# Swaps in a minibinder against an Okeania HMG box domain-containing protein

The target was the HMG box domain-containing protein from Okeania sp. KiyG1.

Target sequence, possibly a single domain: MSEKYVVIVQEIPSPIAKKVHSENLEIEEVKTKPTPVYSPIEKSSPTPNTTLILPPPDPFKLAVNRAINAAEMAQSAQTKIEWEAVASQWQDATEFMKIVPASHPKYKQARKKIKEYQGYADYAMREAKMKK

Starting minibinder: HRTRLERRIVARVRRRYDGPDAEKLARYFFAFVEAFGEALRRHGVRPPPNLDDLILDTADNFLDLPEEVTPEAIERQLRRLWPLLWYMVRAAQ

The predicted pose of the binder on its target:
Amino acid sequence: MSEKYVVIVQEIPSPIAKKVHSENLEIEEVKTKPTPVYSPIEKSSPTPNTTLILPPPDPFKLAVNRAINAAEMAQSAQTKIEWEAVASQWQDATEFMKIVPASHPKYKQARKKIKEYQGYADYAMREAKMKK
Amino acid sequence: HRTRLERRIVARVRRRYDGPDAEKLARYFFAFVEAFGEALRRHGVRPPPNLDDLILDTADNFLDLPEEVTPEAIERQLRRLWPLLWYMVRAAQ
């Protein structure tokens, strides 16, 4: 009945614990665990493509995904370098919001989030400055 | 009050999703709002005003509703929001 509610509560409120993500990552690992080689290949993406029907990346979604990643990293960040990485991800998310075109249905939200995300990057930099 | 919060969540969910599982989806959002608020209190963090609006607005921007509304799919989506909401509340202090 409501057992899913209880599961969520128990798992999410892991406190300042250092290994909060060690069990939530439930990827089947079916795909050959080794590093996906395609990661570094995007450097010079093929410009004149042939027939792949792939919509262009949505900068709003890219920004949102980066913001989620930054916040996930912050949950276990302990060092100056880790907090600087959090800030860098918030800056990347901010840049994606800046390039959301005026024709985008969430354009107005994107404009508001530029300032909001800059504030989150500033917060991460303040945290980094408190570390040694 | 709880009943008022539940009605607000149902109304917002139905505005975005009018499928047969709208009430079930609203129940998961309601449980999430209560769990997050309880976690803030347990850690001595004062919840911001209108925490329900913060959570629902964030979900509107971040979640894609699955084609099939199942407990597992909704839990997976909501779980991704938790770190972000936590960060937003902490950064605002």

All structures and binding outcomes here were predicted by computation, and none was measured.

## 1. p.Trp82Arg

Swapping Trp82 for arginine in binder helix 4 left predicted affinity about the same. The tryptophan had only grazed target Pro13, and the arginine made similarly faint contact with target Ile8 and Gln10. The binder shifted and its Arg80 gained a hydrogen bond to target Asn65, with no net benefit. The starting sequence remained the working design.

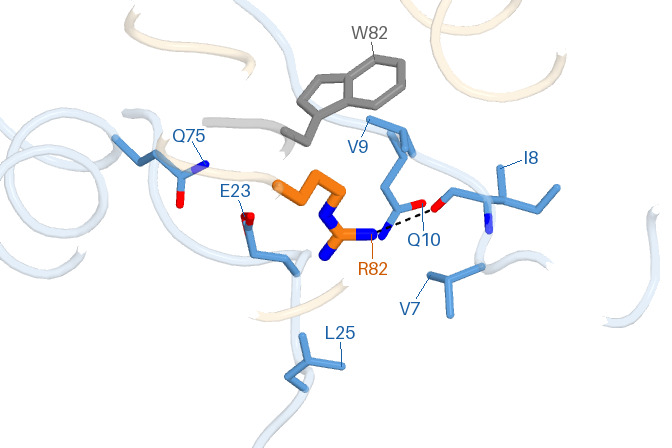
The p.Trp82Arg site, with the old side chain gray, the new one orange and target residues, including Ile8 and Gln10, blue. In every panel, a dashed line is a polar contact in that particular model; some don't hold up in repeat predictions, and the text doesn't count them.

## 2. p.Ala35Ser

The calculation was indifferent to p.Ala35Ser in binder helix 2. Although the pose moved, neither residue kept a lasting contact with the target, so the added hydroxyl had no steady partner across the interface. Alanine stayed.

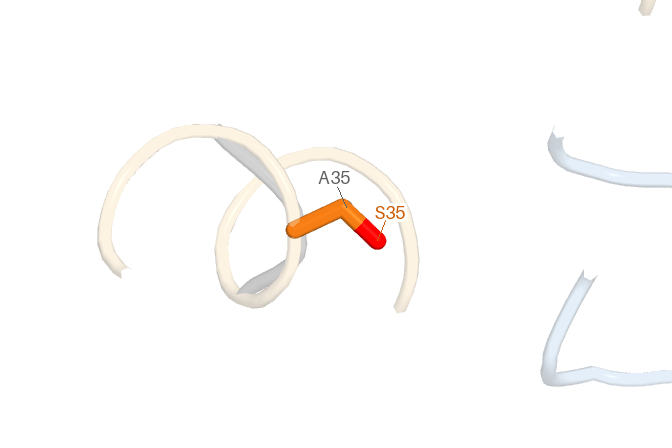
The p.Ala35Ser site, with the old binder laid onto the new pose and no target residue near enough to draw.

## 3. p.Glu72Arg

Reversing a charge in binder helix 4 with p.Glu72Arg made no real difference to predicted affinity. The pose shifted, but neither glutamate nor arginine engaged the target consistently, which probably explains why the sign of the charge mattered so little. The swap was not kept.

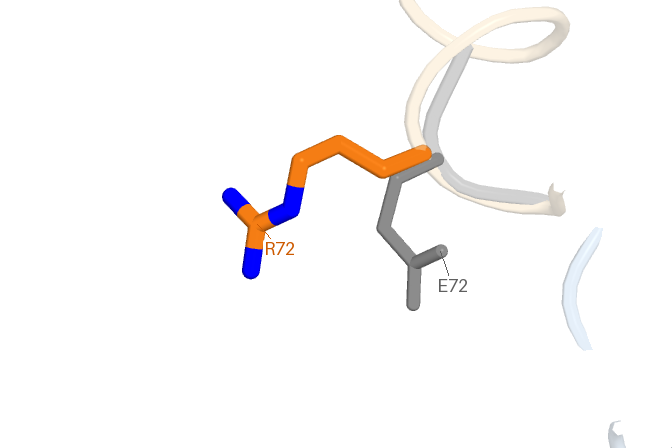
The p.Glu72Arg site, with the old binder superposed on the new pose and no target residue in drawing range.

## 4. p.Arg42Leu

The variant with p.Arg42Leu in binder helix 2 was neither favored nor disfavored by the calculation. The arginine had no stable target contact, and the leucine found none in the adjusted pose. A hydrophobic side chain generally helps binding only when it has a surface to bury against. The working design kept arginine.

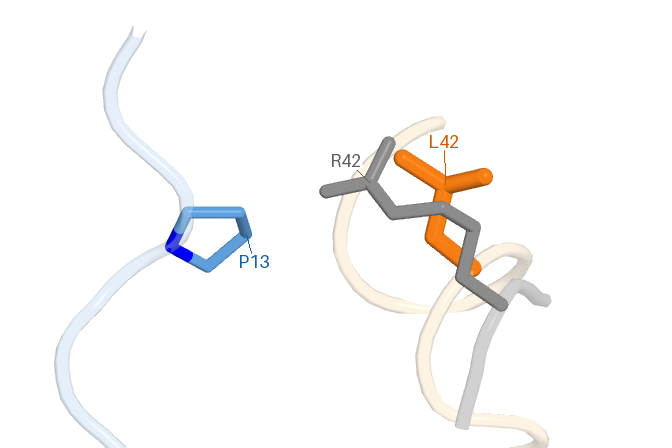
The p.Arg42Leu site with target Pro13.

## 5. p.Leu84Trp

Predicted affinity was far lower with p.Leu84Trp in binder helix 4. The leucine had rested against target Ile68, Ala71 and Trp90, a hydrophobic patch. Tryptophan touched those residues and also reached target Val64, Ala67 and Tyr117, but the binder moved and its Phe62 lost contact with target Val64.

The bulky indole may have been accommodated only by disturbing the surrounding fit, so touching more of the target brought no advantage. Leucine was retained.

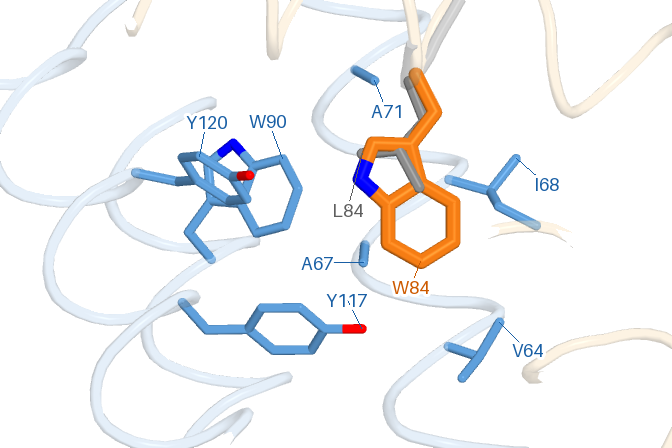
The p.Leu84Trp site, with the old binder overlaid on the new pose, among target Val64, Ala67, Ile68, Ala71, Trp90 and Tyr117.

## 6. p.Leu84Arg

At the same binder position, p.Leu84Arg was strongly disfavored by the calculation. Arginine still lay against target Ala71 and Trp90, but it gave up Ile68 and brought a positive charge close to target Lys113. As the pose shifted, binder Asp60 lost its backbone hydrogen bond to target Lys106, binder Phe62 left target Val64, and the salt bridge from binder Asp64 to target Lys61 broke.

Charge repulsion and a poor match to the nonpolar patch were plausible causes. The swap was discarded.

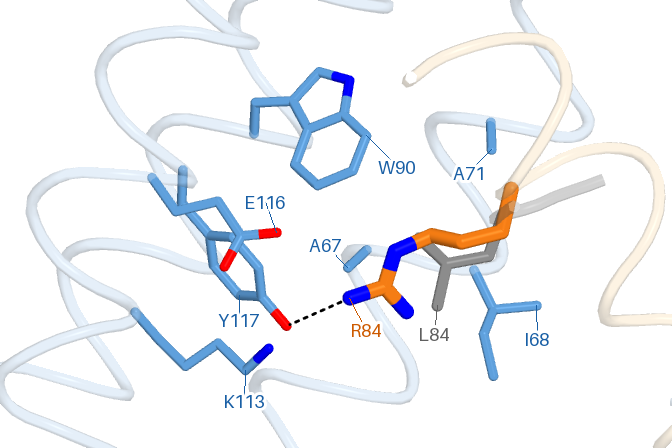
The p.Leu84Arg site with target Ile68, Ala71, Trp90 and Lys113.

## 7. p.Trp82Tyr

With p.Trp82Tyr in binder helix 4, predicted affinity was essentially unchanged. Where tryptophan had brushed target Pro13, tyrosine settled against target Ile8 and Ile12. In the shifted pose, binder Trp86 also met target Tyr5 and Ile8, and binder Arg90 met target Tyr5. The contacts did not explain why this extra packing brought no gain, and the working design stayed as it was.

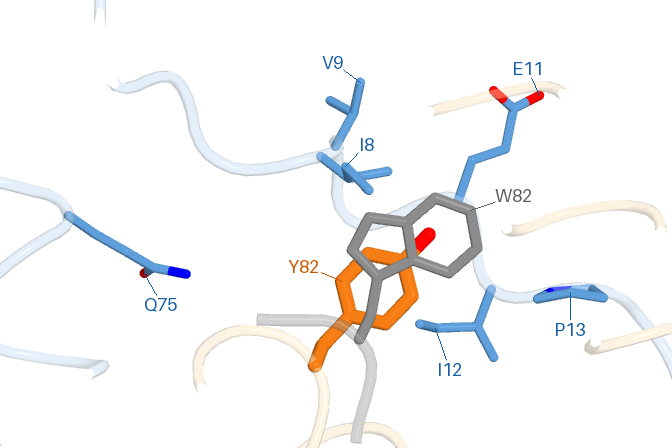
The p.Trp82Tyr site with target Ile8, Ile12 and Pro13.

## 8. p.Glu75Ala

Trimming a side chain in binder helix 4 with p.Glu75Ala was neutral in the calculation. Neither residue held a persistent target contact, so there was apparently little to lose. The pose shifted and binder Arg80 again picked up a hydrogen bond to target Asn65. Glutamate was retained.

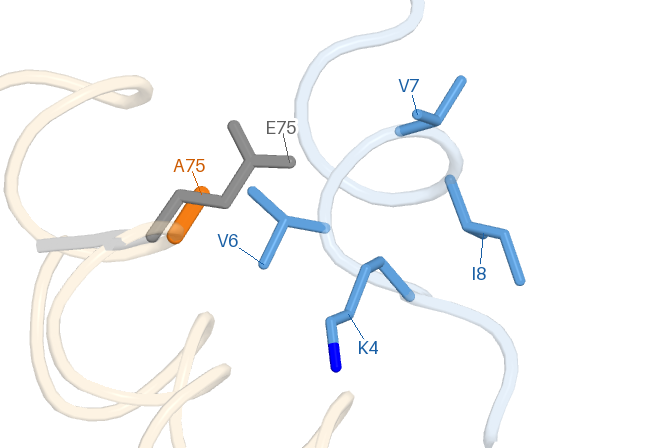
The p.Glu75Ala site with target Lys4, Val6, Val7 and Ile8.

## 9. p.Ala91Arg

The swap p.Ala91Arg, near the end of binder helix 4, lowered predicted affinity. Alanine had sat against target Tyr120 and Tyr123, and arginine contacted the same rings from a shifted pose. The contacts alone did not account for the drop, though a long, charged side chain that gains no polar partner may cost more to confine than a methyl group. Alanine stayed.

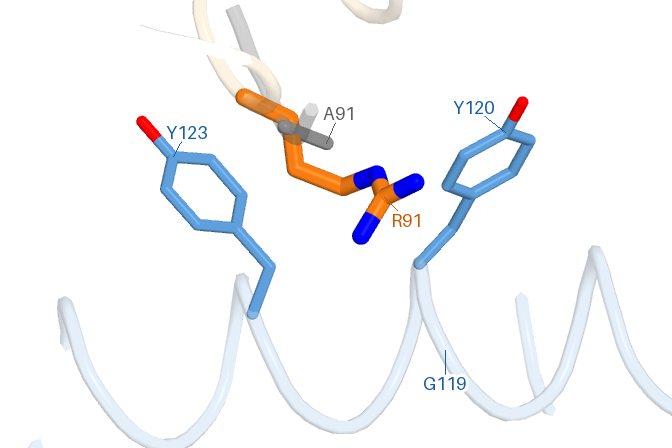
The p.Ala91Arg site with target Gly119, Tyr120 and Tyr123.

## 10. p.Pro83Ala

The swap p.Pro83Ala, within binder helix 4, raised predicted affinity. Alanine touched the same target residues as proline had: Ala71, Glu72 and Gln75. The pose shifted, and target Lys106 exchanged a backbone hydrogen bond with binder Asp60 for a hydrogen bond with binder Asn61.

Proline lacks the amide hydrogen that a regular helix uses, whereas alanine is a strong helix former. The benefit may therefore have come from a better-shaped helix at the interface. This variant became the working design.

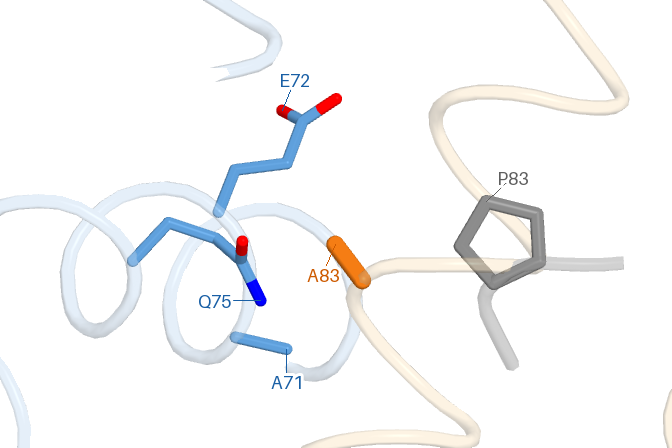
The p.Pro83Ala site with target Ala71, Glu72 and Gln75.

## 11. p.Lys24Phe

Adding p.Lys24Phe in binder helix 2 gave about the same predicted affinity as the new working design. Lysine had made no sustained contact with the target, and the aromatic ring made none either, despite some movement of the binder. The swap was dropped.

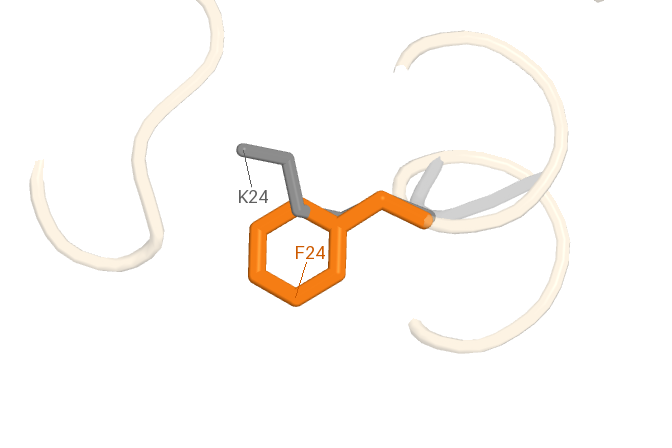
The p.Lys24Phe site, with the old binder aligned to the new pose and no target residue close enough to show.

## 12. p.Tyr87Ile

The calculation heavily disfavored p.Tyr87Ile in binder helix 4. Tyrosine had nestled among target Ala71, Ala74, Val86, Trp90, Tyr120 and Tyr123, with hydrogen bonds to Trp90 and the backbone of Tyr120. Isoleucine reached only Trp90 and Tyr123.

In the shifted pose, binder Leu84 lost target Ala67 and Ala71, and binder Asn61 lost its bond to target Lys106. A new contact between binder Arg90 and target Tyr123 did not compensate. The shorter, branched side chain probably could not fill a pocket suited to a flat ring. Tyrosine was kept.

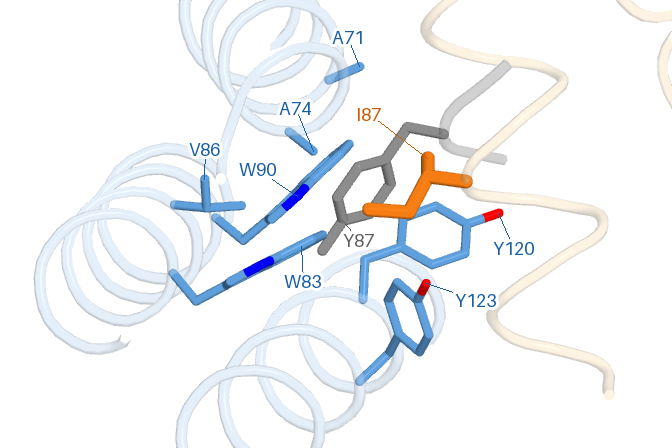
The p.Tyr87Ile site with target Ala71, Ala74, Val86, Trp90, Tyr120 and Tyr123.

## 13. p.Glu75Asn

Predicted affinity held about level with p.Glu75Asn in binder helix 4. Glutamate had lacked a steady partner, while asparagine, in a shifted pose, lay against target Tyr5 and Val9 and hydrogen-bonded to Tyr5 and the backbone of Ile8 and Val9. These bonds may merely have repaid the cost of removing water from the polar groups. The swap was not carried forward.

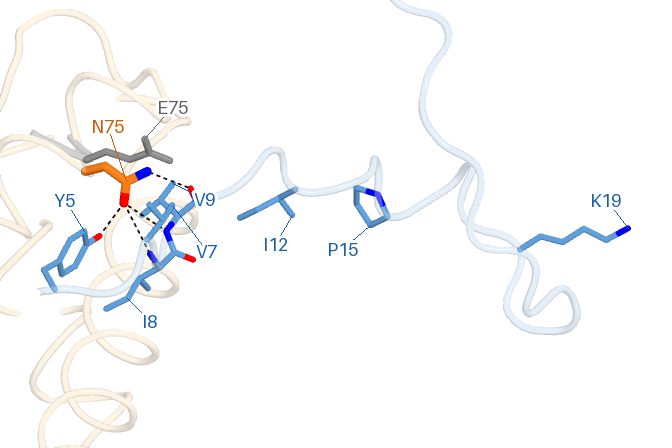
The p.Glu75Asn site with target Tyr5, Ile8 and Val9.

## 14. p.Arg42Ala

The calculation showed no clear preference for p.Arg42Ala in binder helix 2. The binder adopted a different pose, yet neither residue contacted the target reliably. Together with the leucine variant, this suggested a tolerant position. Arginine remained.

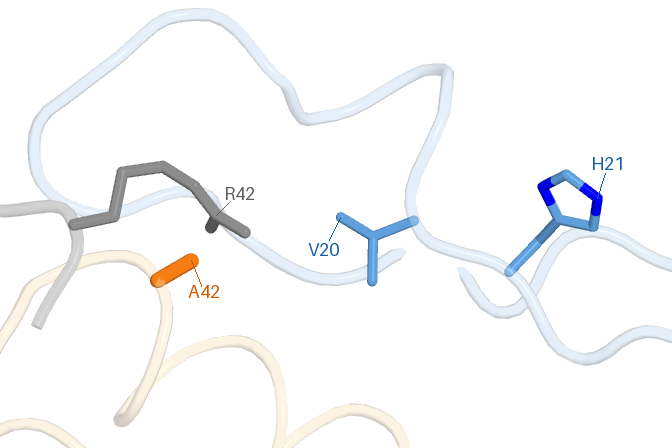
The p.Arg42Ala site with target Val20 and His21.

## 15. p.Leu84Met

The p.Leu84Met variant in binder helix 4 roughly matched the working design in predicted affinity. Leucine in this background touched target Ala67, Ala71 and Trp90, and methionine, after a shift, touched Ala67, Ile68 and Trp90. Being flexible, nonpolar and close to leucine in size, it presumably suited the patch in a way that tryptophan and arginine had not. Leucine stayed.

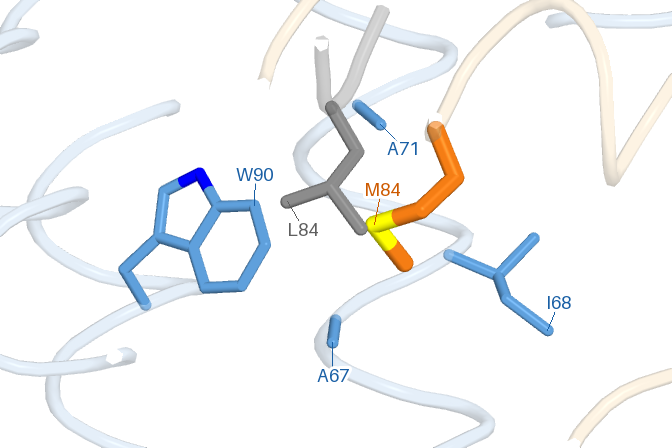
The p.Leu84Met site with target Ala67, Ile68, Ala71 and Trp90.

## 16. p.Trp82Arg

Tried again in binder helix 4, now beside Ala83, p.Trp82Arg gave higher predicted affinity. Tryptophan had no steady target contact in the working design. The variant took a different pose, in which arginine lay along Ile12 in a target loop and hydrogen-bonded to its backbone. Arginine suits such a site because its aliphatic stem can pack while its tip donates hydrogen bonds.

The same swap had been neutral beside binder Pro83, so its value depended on its neighbor, perhaps through the shape of the helix. This variant became the working design.

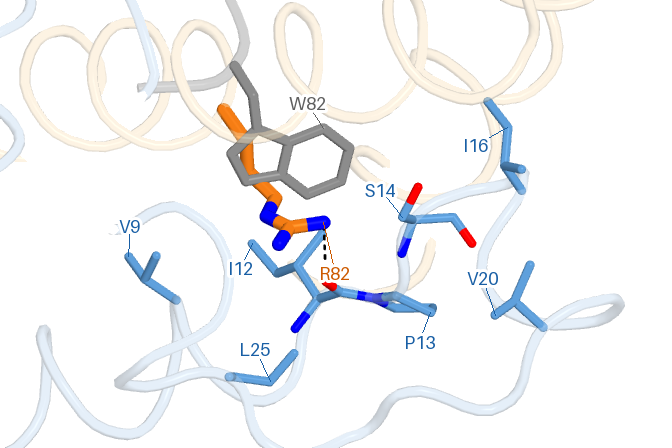
The p.Trp82Arg site with target Val9, Ile12, Pro13, Ser14 and Ile16.

## 17. p.Asp57Tyr

Predicted affinity fell sharply with p.Asp57Tyr in binder helix 3. Aspartate had formed a salt bridge with target Lys113. Tyrosine touched that lysine and hydrogen-bonded to it, but offered no countercharge.

The pose also shifted: binder Arg82 lost its bond to the backbone of target Ile12, binder Leu84 left target Ala67, and binder Trp86 left target Tyr5. The charge pair may thus have helped position the whole binder. Aspartate was retained.

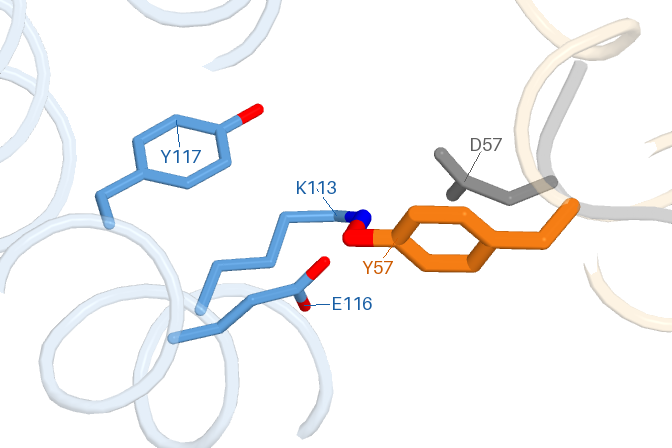
The p.Asp57Tyr site with target Lys113, Glu116 and Tyr117.

## 18. p.Tyr87Phe

Removing a hydroxyl in binder helix 4 with p.Tyr87Phe had little effect on predicted affinity. Phenylalanine lost the hydrogen bonds to target Trp90 and the Tyr120 backbone, but preserved the packing with target Ala71, Ala74, Val86, Trp90, Tyr120 and Tyr123. Set beside the isoleucine result, this implied that the ring mattered much more than the hydroxyl. The working design kept tyrosine.

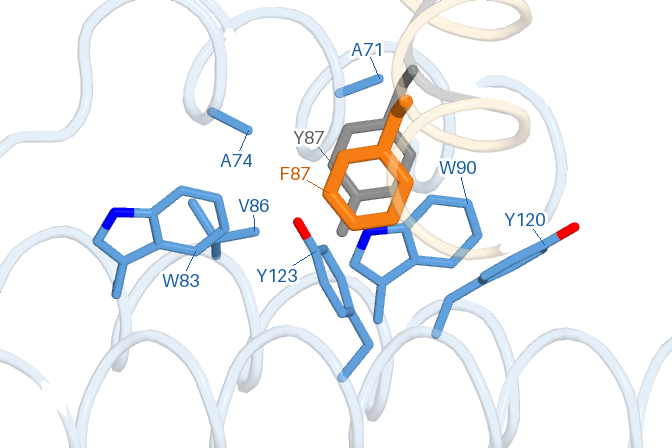
The p.Tyr87Phe site with target Ala71, Ala74, Val86, Trp90, Tyr120 and Tyr123.

## 19. p.Phe36His

In binder helix 2, p.Phe36His gave much lower predicted affinity. Both rings contacted target Ile12, but the more polar imidazole was probably a poorer partner for that aliphatic side chain, and it may also have unsettled the binder's own packing. As the pose shifted, binder Leu81, Leu84 and Arg90 lost contact with target Ile68, Ala67 and Tyr5, respectively. The swap was rejected.

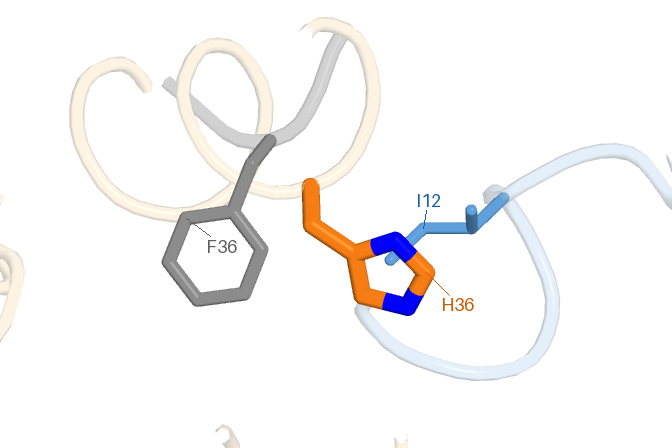
The p.Phe36His site with target Ile12.

## The final design and what the predictions favored

The best design was variant 16, carrying p.Trp82Arg and p.Pro83Ala. Its predicted affinity was far higher than that of the start, and its interface was modelled with confidence.

Final sequence: HRTRLERRIVARVRRRYDGPDAEKLARYFFAFVEAFGEALRRHGVRPPPNLDDLILDTADNFLDLPEEVTPEAIERQLRRLRALLWYMVRAAQ

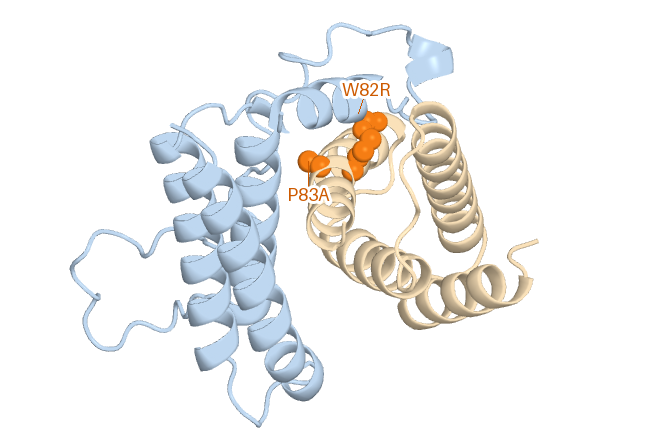
The whole final complex, with the target pale blue, the binder pale orange and the side chains that differ from the start as orange spheres.

The predictions favored a binder that laid helix 4 across the hydrophobic surface around target Ala71, Trp90 and Tyr120. Binder position 87 called for an aromatic ring, either tyrosine or phenylalanine, and position 84 for a medium-sized nonpolar residue, either leucine or methionine. Alanine was preferred to proline at 83 and to arginine at 91. With binder Ala83 in place, arginine was favored at 82, where it reached the backbone of target Ile12.

Outside that helix, the calculation favored binder Phe36 against target Ile12, and the negative charge of binder Asp57 opposite target Lys113. The swaps tried at binder positions 24, 35, 42, 72 and 75 made little difference.

By these predictions, the changes most worth avoiding in the binder were great bulk or positive charge at 84, loss of the ring at 87, a polar ring at 36 and loss of the salt bridge at 57.